Client: My target is the reductase subunit of phthalate 4,5-dioxygenase, or a domain of it: MKKIEINSTITINDSSNNSLLETLEDQGIIAESQCRNGDCGSCRCTLVSGEVSYSTFPLAFLAPNEILPCVCKAETSLVIKDLNYQLLNDRKTKNDSK

My starting binder is this nanobody: QVQLQESGGGLEQPGGSLRLSCATSGVGFDIREMGWYRQAPGKQRELVATFVGDRTTDYADFVEGRFTISRDNAKNTVYLQMNGLRPEDTAVYYCHALLTRRSEYRIAVYWGQGTQVTVSS

A model of the two together, with the target as the first chain:
Amino acid sequence: MKKIEINSTITINDSSNNSLLETLEDQGIIAESQCRNGDCGSCRCTLVSGEVSYSTFPLAFLAPNEILPCVCKAETSLVIKDLNYQLLNDRKTKNDSK
Amino acid sequence: QVQLQESGGGLEQPGGSLRLSCATSGVGFDIREMGWYRQAPGKQRELVATFVGDRTTDYADFVEGRFTISRDNAKNTVYLQMNGLRPEDTAVYYCHALLTRRSEYRIAVYWGQGTQVTVSS
């Protein structure tokens, strides 16, 4: 079981082989994404510790320690930062229609 | 699995010197960045010095020319020569490496266990 620490605030467990983005989404962490195929870079964040592998070659320009959760998987426990996200609970106004 | 092994920390007096070493064990990795960070109690981890790519070095401003980073590519080892030590240099010093494998299909960041440097006041 791998642990993913996000922005020094949340830690989740990853027991899947899904993309990092999908793993975050399954835990209620809705990270910014547009293309979901590595072209736009909207899902980018900073890898602080750990190892990731890419399922497709990313086209976005990245700094050397930046990763794209939409097209990579955690190979080890990770520490990431600079992720832009909303928590699913913080989206109540959209879901409540009130 | 890549391991980074630090050594060379210890207790020194102000004005003294220490030399830190960090050896990399890992087959099939390209080293893109390797160097040193430090963390004092209650503070955030901060860059001290790093190699970026082949020949570029980056030093934190607080180093003020007192520390020199060097490497021995034959041994995959990076050194930090620390001269003119001050009590504010007291911290755990961590080796840091940014690695890639198989033409950028994998990206990894690894840290050593840390070595304590203490400069008495």
């Amino acid at each position: 079981m791998k642990k993913i620490e996000i922005n020094s605030t949340i830690t989740i467990n990853d027991s899947s082989n899904n993309s990092l983005l999908e793993t975050l989404e399954d835990q209620g962490i809705i990270a910014e994404s547009q293309c979901r195929n590595g072209d736009c870079g909207s899902c980018r964040c900073t890898l602080v510790s750990g190892e990731v592998s890419y399922s497709t070659f990313p086209l976005a320009f990245l700094a050397p320690n930046e990763i794209l959760p939409c097209v990579c998987k955690a190979e080890t426990s990770l520490v990431i930062k600079d992720l832009n996200y909303q928590l699913l609970n913080d989206r109540k106004t959209k879901n409540d229609s009130k | 699995q890549v391991q980074l092994q630090e050594s060379g920390g210890g207790l020194e007096q102000p004005g003294g010197s220490l030399r830190l070493s960090c050896a990399t064990s890992g087959v099939g990795f390209d080293i893109r960045e390797m160097g040193w960070y430090r963390q004092a109690p209650g503070k955030q981890r901060e860059l001290v010095a790093t190699f970026v790519g082949d020949r570029t070095t980056d030093y934190a401003d607080f180093v003020e020319g007192r520390f020199t980073i060097s490497r021995d590519n034959a041994k995959n080892t990076v050194y930090l020569q620390m001269n003119g030590l001050r009590p504010e240099d007291t911290a755990v010093y961590y080796c840091h490496a940014l690695l890639t494998r198989r033409s950028e299909y994998r990206i990894a960041v690894y840290w050593g266990q840390g070595t304590q440097v203490t400069v008495s006041s």

Where do they meet?

Consultant: The site spans target residues L47 to F57, a run of strands and loops, plus loop residues P64, N65 and E75. The binder's CDR3 lies along it like an extra strand, with Y105, I107 and V109 making backbone hydrogen bonds to target Y54, V52 and G50. Binder R101, R106 and Y110 converge on the target's acidic E51. Numbering is sequential along each chain, not an antibody scheme. All structures and binding changes here are computed, not measured.

Client: Do the binder replacements R101→Y, Y105→Q, I107→D and Y110→G cost us anything in binding?

Consultant: Yes, much of the predicted binding is lost. These CDR3 replacements remove a salt bridge and a hydrogen bond to target E51, and put a charge where isoleucine lay against target Y54. Any of that could hurt, but the mutant has no reliable placement to inspect. The start remains our working design.

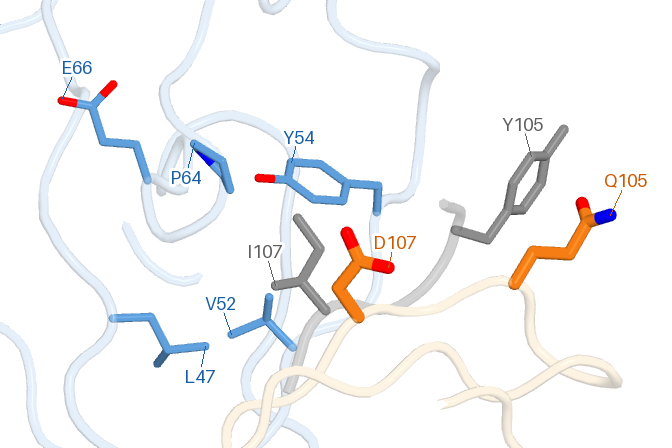
I107→D and Y105→Q overlaid on the earlier pose near target V52 and Y54, with old side chains gray, new ones orange and target residues blue. These views use one predicted model apiece and draw its polar contacts as dashes; only those that persist from model to model count as bonds in the text.

Client: Do R32→Y, Y105→F and Y110→H make it a weaker binder?

Consultant: Yes, far weaker in the prediction. F105 keeps its backbone bond and rests against target Y54 and F57, while Y32 in CDR1 finds no lasting partner. H110 drops the hydrogen bond to target E51, and binder R106 stops packing against target E75. Those losses may outweigh the new packing.

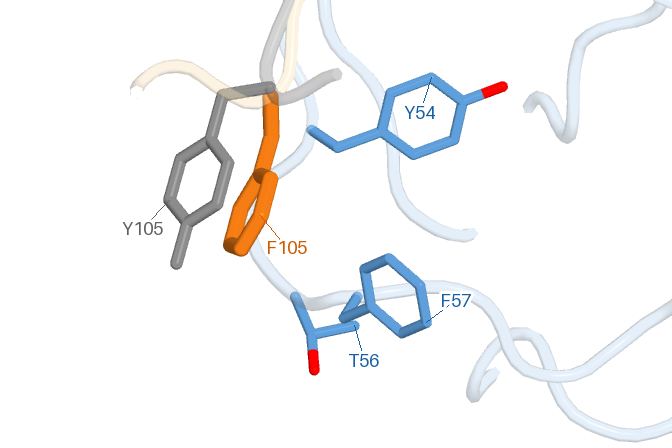
Y105→F beside target Y54, T56 and F57.

Client: Could F29→W, R32→Q, D58→E and I107→V cost the binder some grip?

Consultant: No, the modelled grip tightens, and this becomes the working design. In CDR1, the larger W29 leans on target E51, which phenylalanine only grazed. V107 keeps the backbone bond to target V52 but leaves target Y54, where binder Y105 now packs. Q32 and CDR2's E58 make no lasting contact. The new packing may explain the gain, though no replacement is isolated.

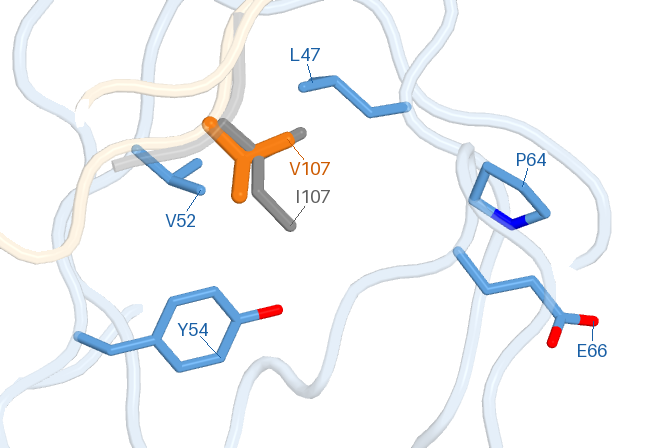
I107→V near target L47, V52 and Y54.

Client: Can you tell me whether W29→N, L98→F, Y105→F and R106→Y damage the interface?

Consultant: Yes, predicted binding suffers badly. Tyrosine cannot reproduce R106's salt bridges to target E51 and E75, asparagine offers less surface than W29, and F98 adds bulk where leucine met target P64 and N65. The mutant's position is uncertain, so these are only suspects.

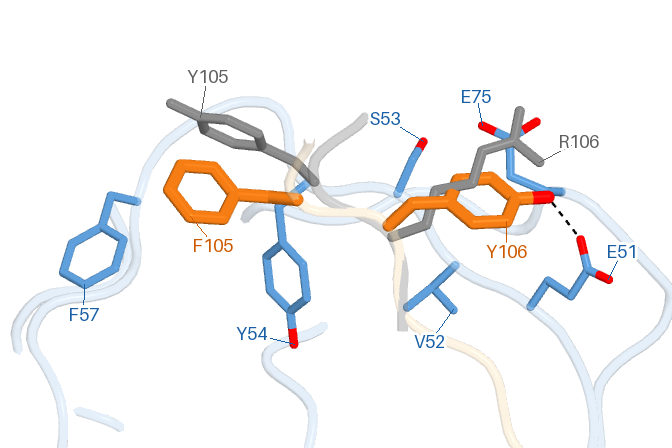
R106→Y and Y105→F with target E51, Y54, F57 and E75.

Client: After V107→K, V109→H and Y110→N, does it bind more or less avidly?

Consultant: Much less avidly, the prediction suggests. Both valines pair with the target's backbone, and V109 also nestles against target L47, V48 and S49. Charged or polar side chains may suit this stretch poorly, although no trustworthy arrangement emerges to confirm it.

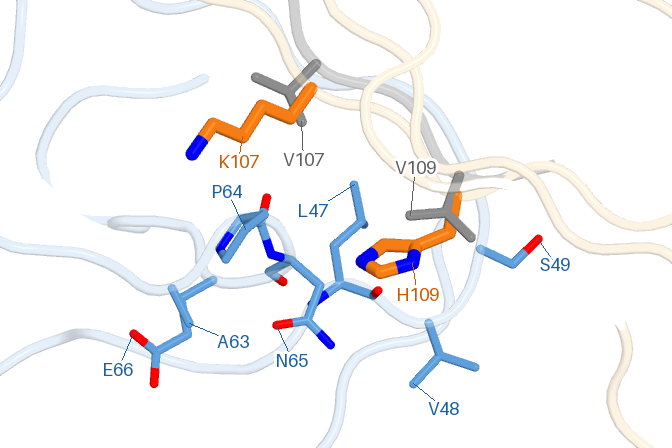
V107→K and V109→H overlaid on the earlier pose near target L47, V48 and P64.

Client: True or false: E33→I, L98→T and R102→Y strengthen binding.

Consultant: False; computed binding is essentially unchanged. I33 in CDR1 settles against target P64, which glutamate only brushed. T98 preserves leucine's contacts with target P64 and N65, suggesting a smaller residue suffices, and binder position 102 stays unengaged. These replacements are not carried forward.

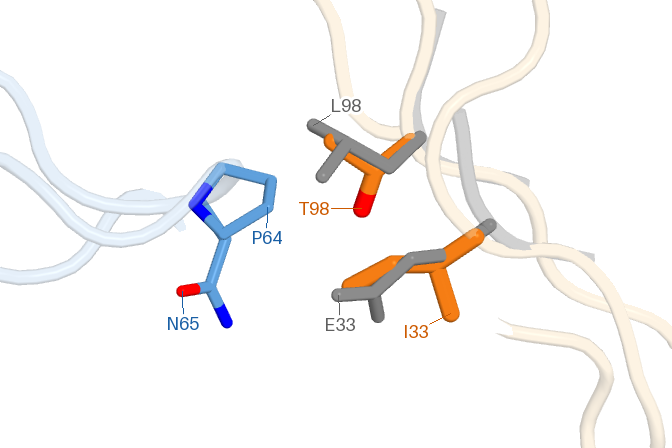
L98→T and E33→I beside target P64 and N65.

Client: Do L98→V, E104→Y, Y105→W and A108→I cost us any binding?

Consultant: Yes, predicted binding falls. W105 spreads across target Y54 to F57, and V98 and I108 keep the old contacts. However, Y104 loses a faint touch on target S53, and the unchanged binder Y110 loses its hydrogen bond to target E51. Extra bulk at 108 might disturb that neighbourhood.

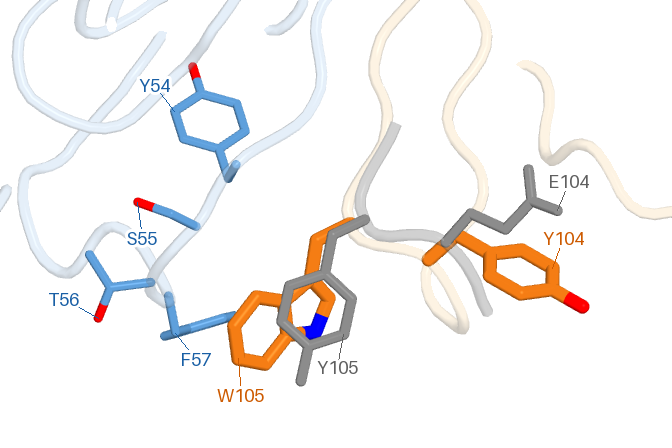
Y105→W and E104→Y with target Y54, S55, T56 and F57.

Client: Do W29→F, R106→W, A108→V and Y110→F make it a weaker binder?

Consultant: Yes, it is predicted to be far weaker. All four original residues contact target E51, and the replacements remove the charge and hydroxyl that complement its carboxylate. Nonpolar surroundings may suit that acid poorly, but the new contacts cannot be read reliably.

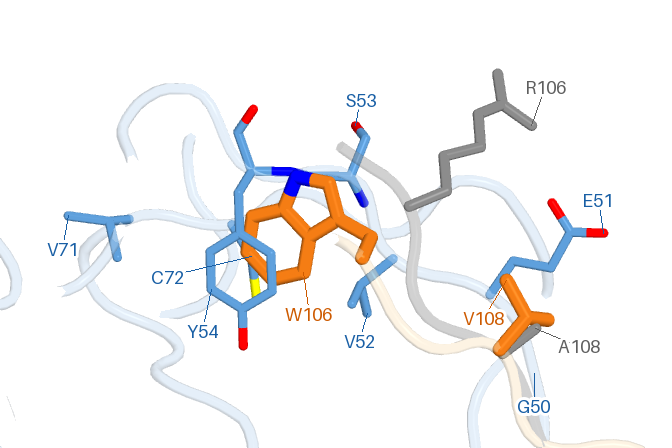
R106→W and A108→V overlaid on the earlier pose near target G50, E51 and S53.

Client: Could W29→H, E33→M, Y105→V and R106→T cost it some grip?

Consultant: Yes, the modelled grip loosens sharply, leaving no convincing fit. Valine lacks the ring that Y105 rests on target Y54, and threonine cannot form salt bridges with target E51 and E75. Shrinking these residues along with W29 plausibly removes too much surface.

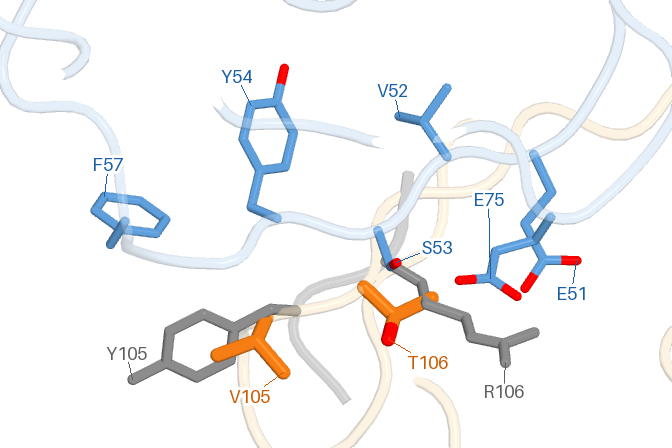
R106→T and Y105→V with target E51, Y54 and E75.

Client: Can you tell me whether E33→Q, Y105→R, R106→F and Y110→T damage the interface?

Consultant: Yes, binding is expected to suffer greatly. Ring and charge trade places, so arginine takes the position by aromatic target Y54, and phenylalanine the one by acidic target E51 and E75. That looks mismatched, and T110 may fall short of target E51, but the geometry is unresolved.

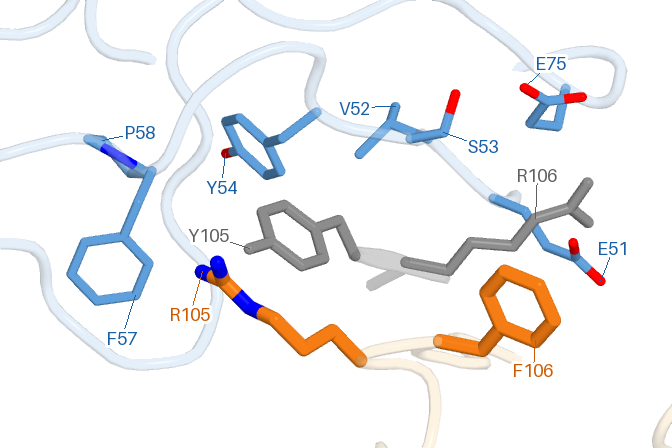
R106→F and Y105→R overlaid on the earlier pose near target E51, Y54 and E75.

Client: After V107→I, V109→P and Y110→W, is binding more or less avid?

Consultant: Far less avid, by prediction. Isoleucine already fits at 107 in the starting design, so suspicion falls elsewhere. Proline lacks a backbone NH and could break V109's pairing with target G50, while tryptophan removes Y110's hydroxyl. Without a dependable placement, both remain inferences.

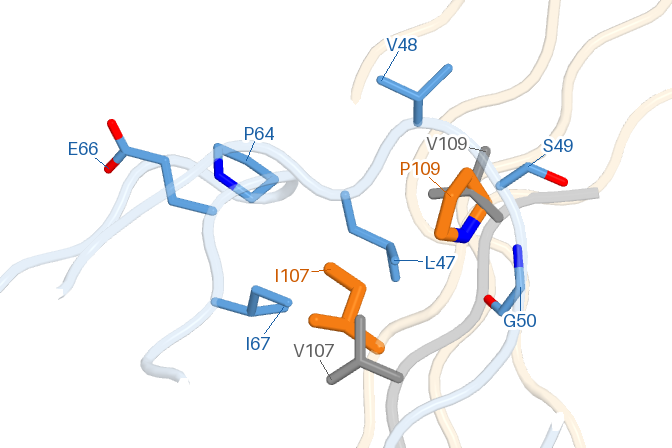
V107→I and V109→P overlaid on the earlier pose near target L47, V48 and G50.

Client: True or false: L98→V, R106→L, A108→L and Y110→D strengthen binding.

Consultant: False; predicted binding is about level, and the working design stays. L106 keeps contact with target S53 but loses the salt bridges, and D110 makes no bond to target E51. V98 holds its contacts, while L108 covers target G50 as well as E51, perhaps compensating. So those polar links appear dispensable in some combinations, and their loss alone may not explain the earlier drops.

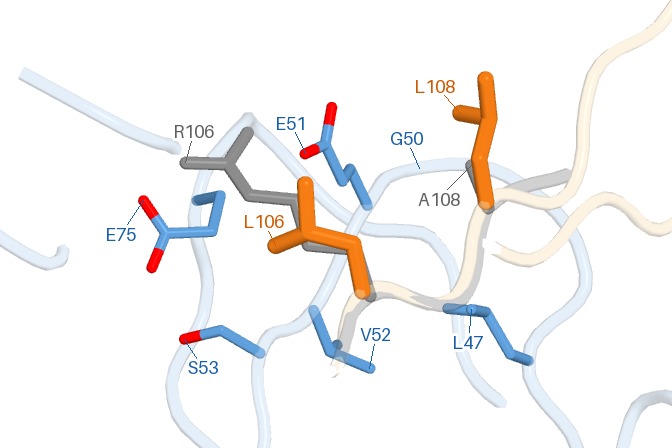
R106→L and A108→L with target G50, E51, S53 and E75.

Client: Do T100→V, R101→K and R102→Y cost us anything in binding?

Consultant: No, this mutant gains predicted binding and becomes the working design. None of these CDR3 positions holds the target steadily beforehand, R101's initial salt bridge having already gone. Now Y102 lies against target F57, with V100 and K101 skimming it. Covering that hydrophobic ring probably helps. Yet R102→Y makes no such contact alongside E33→I and L98→T, so its effect may depend on its neighbours.

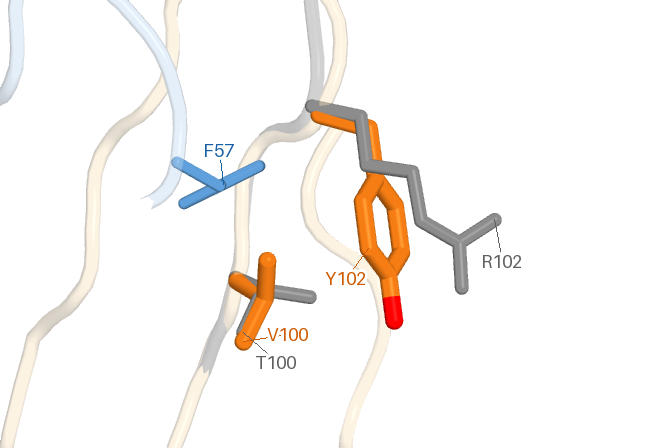
R102→Y and T100→V beside target F57.

Client: Do L98→Y, Y105→L, A108→N and V109→Q make it a weaker binder?

Consultant: Yes, much weaker as modelled. In the working design, Y105 spans target Y54 to F57, which leucine may cover poorly. Glutamine brings a polar amide where V109 meets target L47 and V48, and positions 98 and 108 both grow. No clear docking emerges to separate these effects.

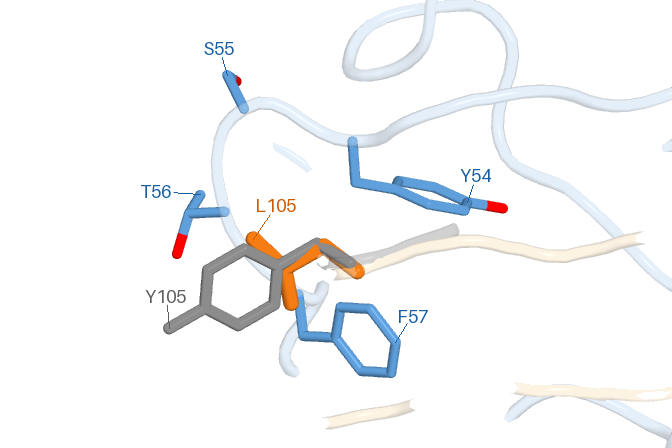
Y105→L with target Y54, S55, T56 and F57.

Client: Could Y105→Q, R106→Y, V107→N and V109→R cost it some grip?

Consultant: Yes, the predicted grip slackens severely, and the placement is doubtful. This changes every residue paired with the backbone of target G50, V52 and Y54. Backbone bonds can survive a replacement, but valine favors an extended strand more than asparagine does, so both shape and packing may suffer.

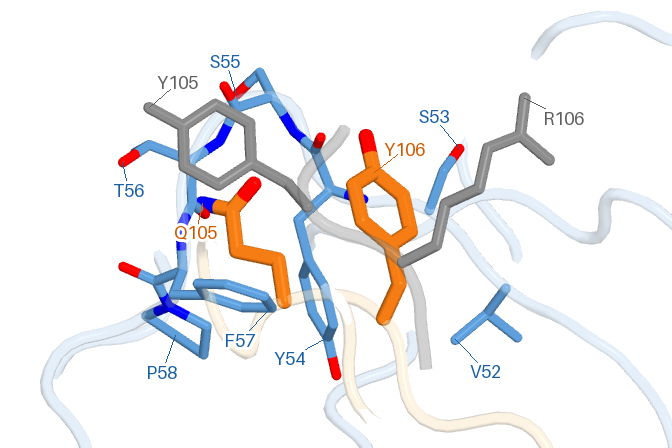
Y105→Q and R106→Y overlaid on the earlier pose near target S53, Y54 and F57.

Client: Can you tell me whether W29→N, K101→V, R106→Y and V109→T damage the interface?

Consultant: Yes, computed binding suffers heavily. Threonine resembles valine in shape but brings a hydroxyl toward target L47 and V48. The mutant also gives up W29 and R106 at target E51, and K101 at the edge of target F57. With its position unsettled, the contacts cannot single out a cause.

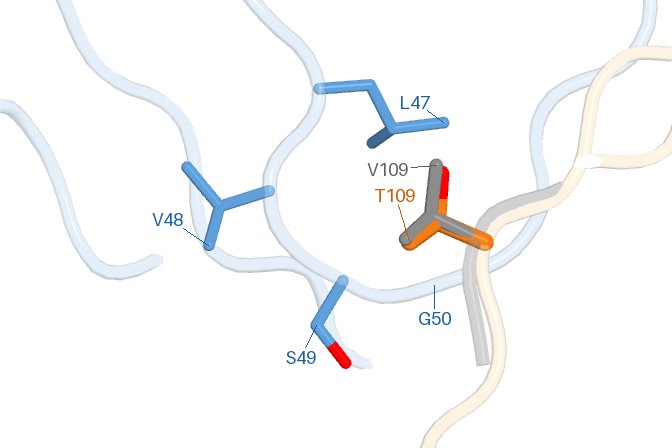
V109→T beside target L47, V48, S49 and G50.

Client: Which design comes out best overall?

Consultant: The one carrying F29→W, R32→Q, D58→E, T100→V, R101→K, R102→Y and I107→V: QVQLQESGGGLEQPGGSLRLSCATSGVGWDIQEMGWYRQAPGKQRELVATFVGDRTTEYADFVEGRFTISRDNAKNTVYLQMNGLRPEDTAVYYCHALLVKYSEYRVAVYWGQGTQVTVSS

It is predicted to bind better than the start, with moderate confidence in its interface.

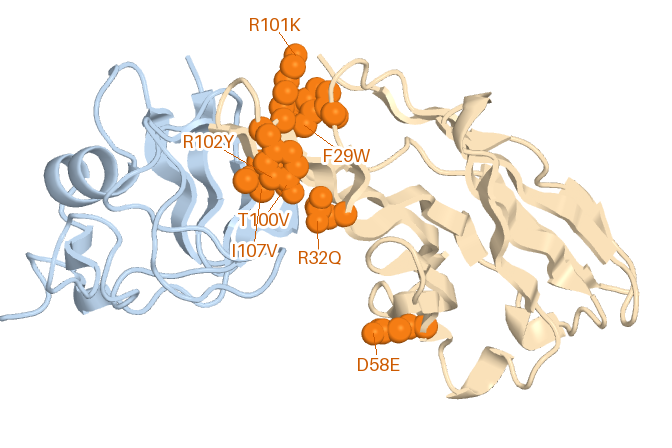
The whole final complex, with the target pale blue, the binder pale orange and side chains that differ from the start as orange spheres.

Client: What does this target want from a binder?

Consultant: The predictions favor an extended CDR3 whose positions 105, 107 and 109 pair with the target's backbone. They favor tyrosine at 105 and compact hydrophobic valines at 107 and 109, with Y102 covering target F57 and framework W111 bonding to the backbone of target V48. Binder position 98, against target P64 and N65, appears to accept leucine, valine or threonine.

Around target E51 they favor binder W29, R106, A108 and Y110, supplying packing, positive charge and a hydrogen bond, although a combination with leucines at 106 and 108 does about as well.

They disfavor charged or polar residues at 107 and 109, proline at 109, aromatics at 106 and replacing Y105. Each of those comes bundled with other replacements, so treat them as patterns to avoid rather than proven individual effects.